# Designing a minibinder against a VapC family toxin

The target was a type II toxin-antitoxin system VapC family toxin from Plasticicumulans sp.

Target sequence: MIVVDAGALAAVLFLEAGYEPTLARIGEAPLCAPTLLPYELTNIRIVKERRQPSLAAALALQFDAFLRLDIDYVTPFQPEVAALARRYAVTAYDAAYLWLALTRSLPLVTIDSRLHTAWQQATAPHPS

Starting binder sequence: MEDEEEDEEDEEEFTEEEQEELQKAVYAAAELFAQFKADHPGDDGDDEDEAAFLRYLRFILKRFRRR

Modelled complex:
Amino acid sequence: MIVVDAGALAAVLFLEAGYEPTLARIGEAPLCAPTLLPYELTNIRIVKERRQPSLAAALALQFDAFLRLDIDYVTPFQPEVAALARRYAVTAYDAAYLWLALTRSLPLVTIDSRLHTAWQQATAPHPS
Amino acid sequence: MEDEEEDEEDEEEFTEEEQEELQKAVYAAAELFAQFKADHPGDDGDDEDEAAFLRYLRFILKRFRRR
């Protein structure tokens, strides 16, 4: 099982730059995400539709497929999310993914460099 | 294919409605993939393009939840 963030999943679903290496990182793993993920995917779809209206129908169908994906959704524990956001200087939205990956000892698949760096720092064997 | 009934335990087919949803997703993915190729001109590898698209289909099919 892996934790996937909205940017990584959108790259795969909407076939953006970086979709192929993201697919390789996901592999055959079951997916886990915070309950925030669908709201972020909705926003990504809407932004893309505004930029490329000719693709709106295809984006809508891919979003419908997303709604059918078997994803294990977890409600984040906000006090710990806030602590992680502060400690690693990331948004609360990013910290929700970090929280889930740490709480369940799961790999985190993201294309966001700040979230990836935070994940590496949080999982380092002996942070100074 | 029969109606939306599930008679046999060894049947792994999706319902007719689910098959239609998958087919729409496949055609939409093909359109998005064609746009990606247009935005990233390399003019090579119809076989590489097919392999990439098949990996994408496997991702969807593996995780597509039955109703």

All structures and binding effects described here were computed, and none has been tested by experiment.

Round 1. L54Y ranked about level with the starting design, which remained the current lead. Neither leucine nor tyrosine at this position in the binder's second helix made lasting contact with the target, so the ring apparently had little to contribute.

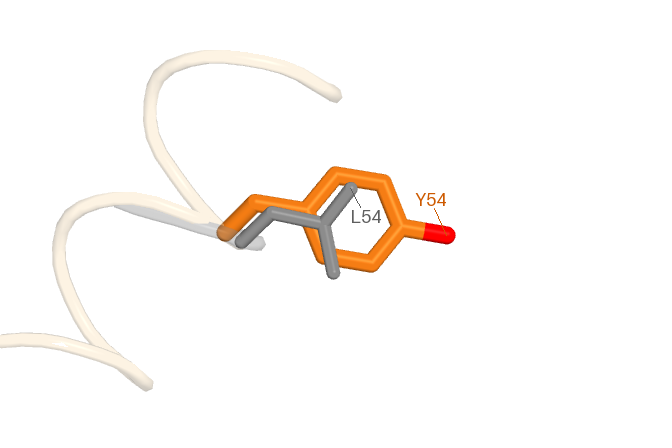
L54Y, with no target residue near enough to draw; close-ups show the old side chain in gray, the new in orange and target residues in blue. Each close-up shows one of several predicted models, with close polar atoms joined by dashes; the discussion ignores those that don't recur across predictions.

Round 2. The calculation was indifferent to R55N, and it was not kept. In the second helix, arginine had formed a salt bridge with target E20, whereas the shorter, neutral asparagine only grazed target L23. That charge pair therefore seemed dispensable.

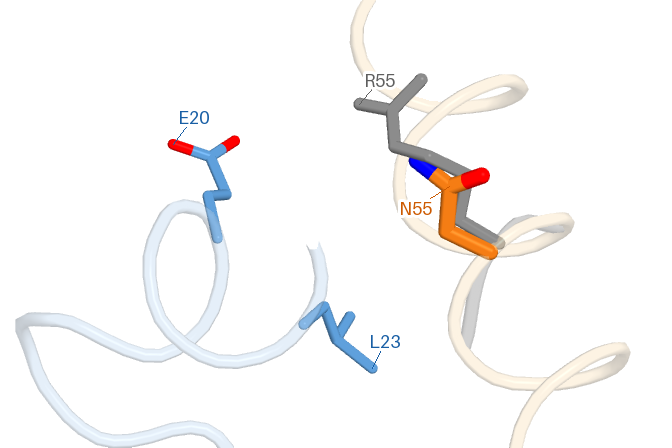
R55N with target E20 and L23.

Round 3. F36I+R67W ranked worse than the current lead. Binder F36, in the first helix, had rested against target E16, A17 and Y19, while R67, at the tail's end, lay against the similarly charged target R68. The variant could not be placed reliably on the target, and neither replacement could be blamed individually.

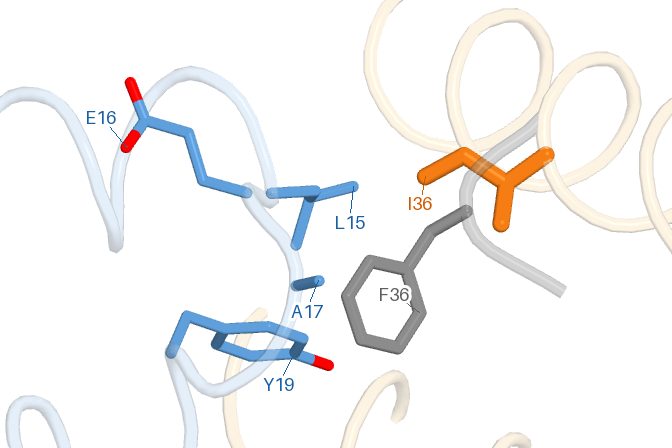
F36I with target L15, E16, A17 and Y19.

Round 4. A28G was favored by the calculation and became the current lead. The alanine, in the first helix, had sat against target A58, L61 and Q62, which glycine only brushed. Glycine usually destabilizes a helix, but removing the methyl group may have relieved crowding against the target.

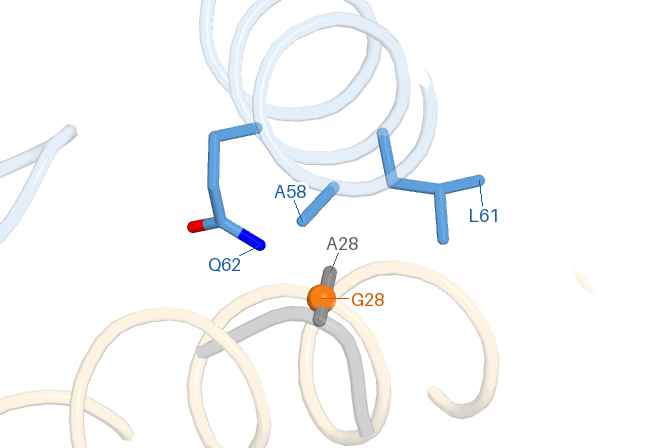
A28G with target A58, L61 and Q62.

Round 5. With K24P, the design ranked worse. Lysine had leaned on target L61, while proline made only glancing contact with L61 and Q62. Elsewhere, binder L32 lost target L15, and binder F59 lost target L69. Proline cannot donate a backbone hydrogen bond and may have distorted the first helix.

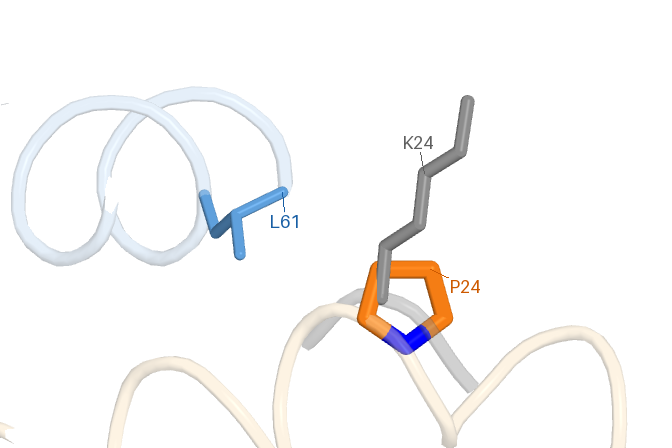
K24P with target L61.

Round 6. F59Q+F64L was strongly disfavored by the calculation. Binder F59, in the second helix, had filled a hydrophobic pocket lined by target L9, V12, L23, I26, L31 and L69, and F64, in the tail, had lain against target R68. No dependable binding arrangement emerged. A polar glutamine would suit that pocket poorly, although the paired replacement left the cause uncertain.

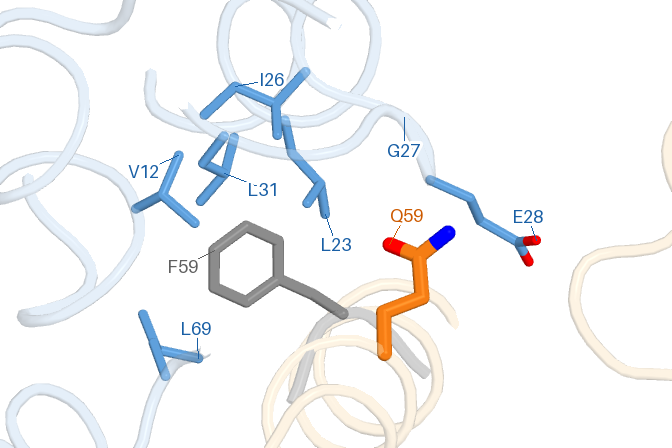
F59Q with target V12, L23, I26, L31, L69 and neighbors.

Round 7. R65K left the ranking essentially unchanged and was not adopted. In the binder's tail, lysine gave up arginine's hydrogen bonds to the backbone of target L67 and L69 but preserved the main-chain bonds to target R68, which may have mattered more.

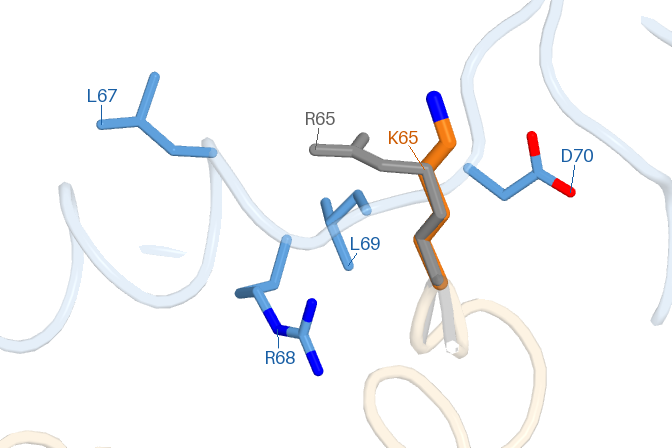
R65K with target L67, R68, L69 and D70.

Round 8. E18D+A25I ranked better and took over as the current lead. Both positions lay in the first helix, where aspartate retained glutamate's salt bridge to target R68. A25 had scarcely reached target Q62 and A65, but isoleucine packed against A65 and hydrogen-bonded through its backbone to Q62. Binder F53 also gained target L15. Fuller hydrophobic packing was a plausible explanation, though neither replacement was tested alone.

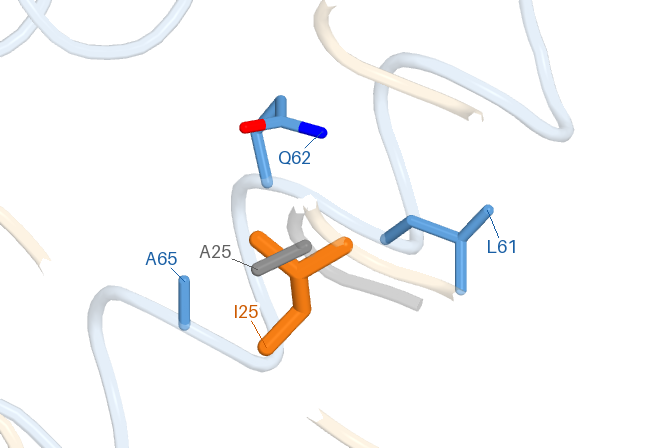
A25I with target L61, Q62 and A65.

Round 9. D43E made no appreciable difference to the ranking and was set aside. This position lay in the loop between the binder's helices, where neither acidic side chain engaged the target consistently.

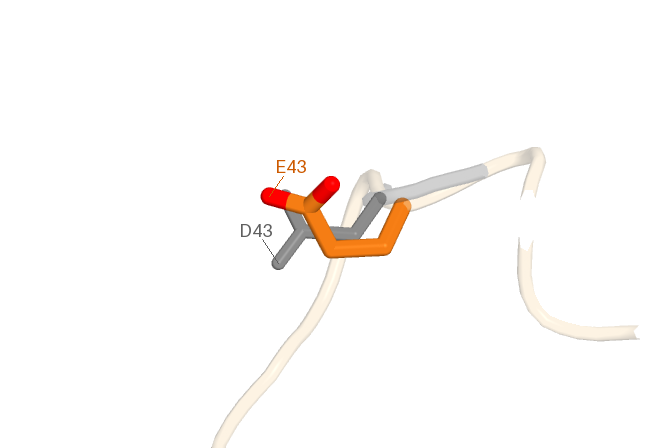
D43E, with no target residue near enough to draw.

Round 10. K24P+R66K ranked far worse than the current lead. Proline pressed against target L61, which lysine had by now only skimmed, and tail position 66 lost its faint contact with target R68. The backbone hydrogen bond from binder I25 to target Q62 disappeared, as did one from binder R65 to target R68. Helix distortion again seemed plausible, but R66K may have contributed.

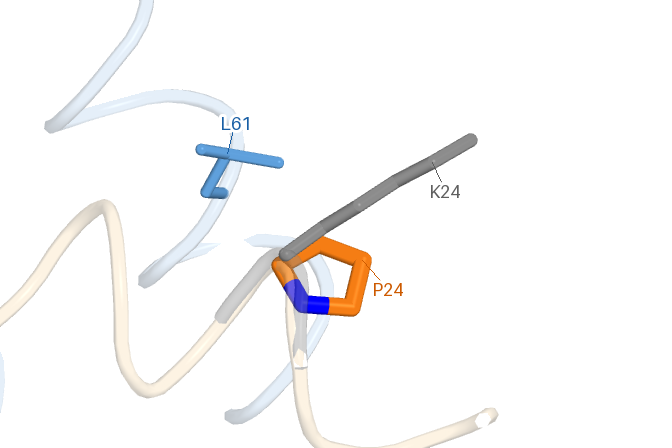
K24P with target L61.

Round 11. The calculation favored D10R+E31V, making it the current lead. Position 10, in the binder's N-terminal loop, had no persistent target contact before or after. In the first helix, valine lay against target A58 as glutamate had, and binder I60 gained target A65. A nonpolar neighbor may have suited A58 better, and both replacements reduced the binder's negative charge, but their contributions could not be separated.

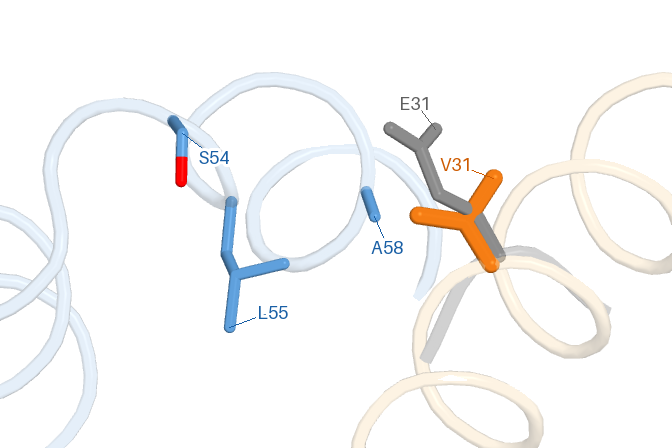
E31V with target S54, L55 and A58.

Round 12. R65K, tried on this new background, ranked about the same and was not retained. Lysine preserved the backbone hydrogen bonds to target R68 and the packing against R68 and D70, while also reaching target L69. Either long, basic side chain appeared to serve.

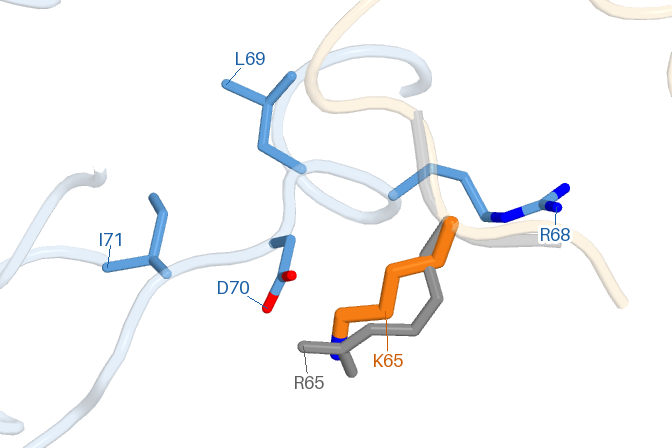
R65K with target R68, L69, D70 and I71.

Round 13. F59L was disfavored by the calculation. Phenylalanine had contacted target V12, L23, I26, L31 and L69, but leucine held only I26. Binder Y56 also shifted, losing its hydrogen bond to the backbone of target L13. Hydrophobicity alone seemed insufficient, with the pocket apparently needing the bulk of a ring.

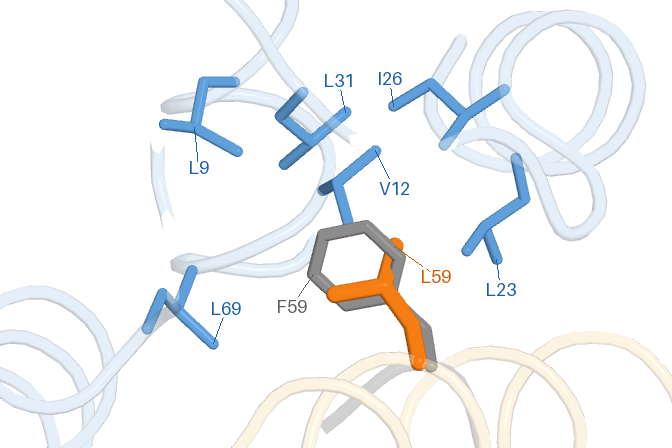
F59L with target L9, V12, L23, I26, L31 and L69.

Round 14. R65N ranked worse than the current lead. Asparagine made no sustained target contact, forfeiting both the backbone hydrogen bonds to target R68 and the packing against R68 and D70. Since lysine had preserved these, a long, positive side chain probably helped hold the tail beside the acidic target D70.

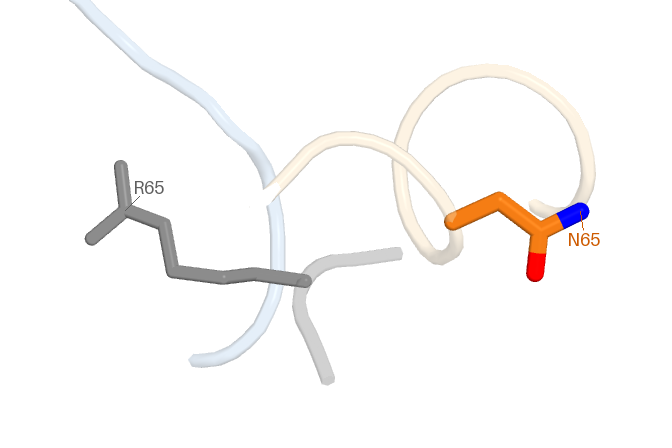
R65N, with the old binder laid onto the new pose and no target residue near enough to draw.

Round 15. F36Y+R65K was neither favored nor disfavored, so the current lead stood. Tyrosine rested against target E16 and Y19 just as phenylalanine had, and lysine maintained the tail's contacts with target R68 and D70. Both conservative replacements appeared to be tolerated.

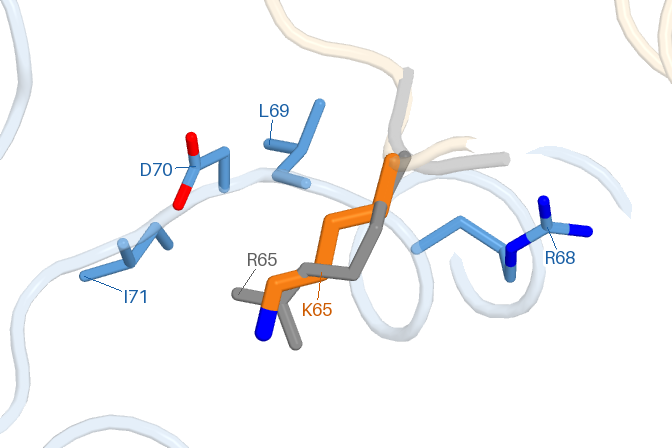
R65K with target R68, L69, D70 and I71.

Round 16. The design ranked worse with Y56D. In the second helix, tyrosine had packed against target V12, L13 and L15 and hydrogen-bonded to target Q62 and the backbone of L13. Aspartate still touched V12 and L15 but made neither bond. It was probably too short to reach those partners, and its charge was a poor match for the nonpolar surroundings.

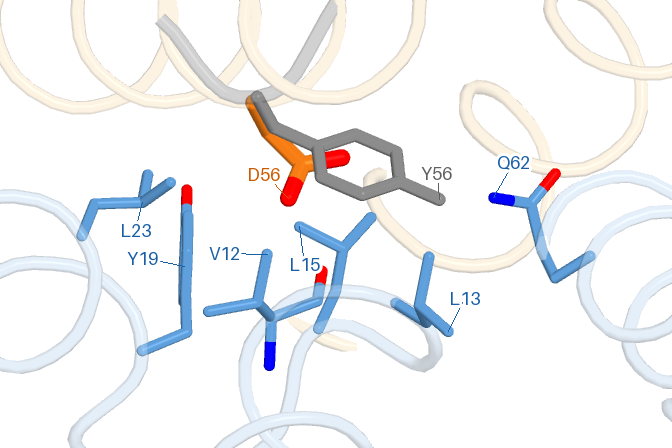
Y56D with target V12, L13, L15, Y19, L23 and Q62.

Round 17. The calculation disfavored F33E. Phenylalanine, in the first helix, had been only loosely in touch with target L15 and Y19, and glutamate gained a hydrogen bond to Y19. However, binder F36 lost its packing against target E16 and Y19. The original ring may have supported its neighbors, a role that the new bond could not replace.

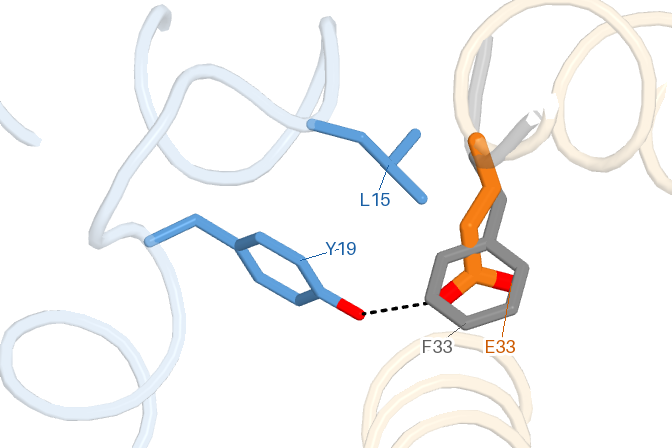
F33E with target L15 and Y19.

Round 18. D49S ranked on a par with the current lead and was not carried forward. Aspartate, in the second helix, had sat near the like-charged target E20, whereas serine just grazed target Y19. Any repulsion was perhaps mild, or its relief was offset by binder I60 losing contact with target A65.

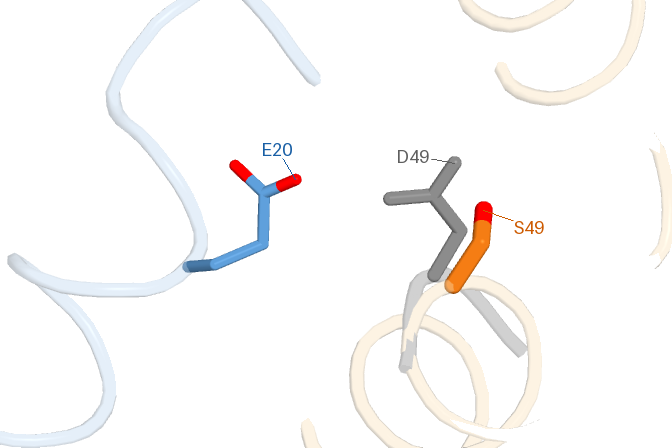
D49S with target E20.

Round 19. Y56F ranked far worse. Without the hydroxyl group, the ring lost its hydrogen bonds to target Q62 and the L13 backbone, and it packed only against target V12. Binder F53 and I60 also lost target L15 and A65, respectively. Together with Y56D, this suggested that the site needed a polar group held at tyrosine's reach, although the contacts did not explain why phenylalanine fared so much worse.

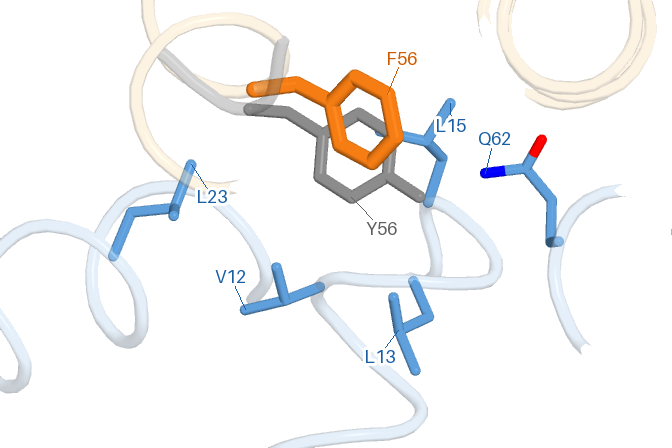
Y56F with target V12, L13, L15, L23 and Q62.

The best design overall was the lead from round 11, carrying D10R+E18D+A25I+A28G+E31V. It ranked far better than the starting design, and its interface was predicted with confidence.

Final binder sequence: MEDEEEDEEREEEFTEEDQEELQKIVYGAAVLFAQFKADHPGDDGDDEDEAAFLRYLRFILKRFRRR

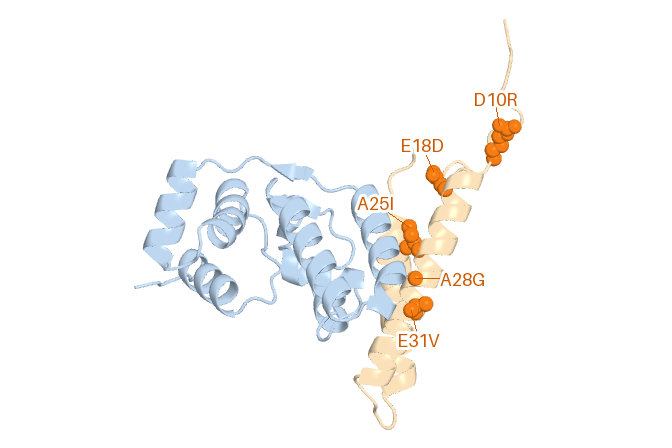
The final complex, with the target in pale blue, the binder in pale orange and side chains that differ from the start as orange spheres.

The predictions favored a binder anchored by aromatic residues on its second helix: phenylalanine at 59 to fill the pocket around target V12, L23, I26, L31 and L69, and tyrosine at 56 to hydrogen-bond with target L13 and Q62. The tail did best with arginine or lysine at 65, beside target R68 and D70.

On the first helix, the calculation preferred glycine at 28 and phenylalanine over glutamate at 33, and it accepted either phenylalanine or tyrosine at 36. Nonpolar I25 and V31, facing target A65 and A58, belonged to favored pairs, so their individual value remained uncertain. Binder L32 and R63 made extensive modeled contacts but were never varied, and acidic residues at 18 and 21 paired with target R68 in the final model.

The replacements tried at binder positions 43, 49, 54 and 55 mattered little. The predictions argued for avoiding proline at 24, a charge at 33, a smaller side chain at 59, a short neutral one at 65, and above all the loss of the tyrosine hydroxyl at 56.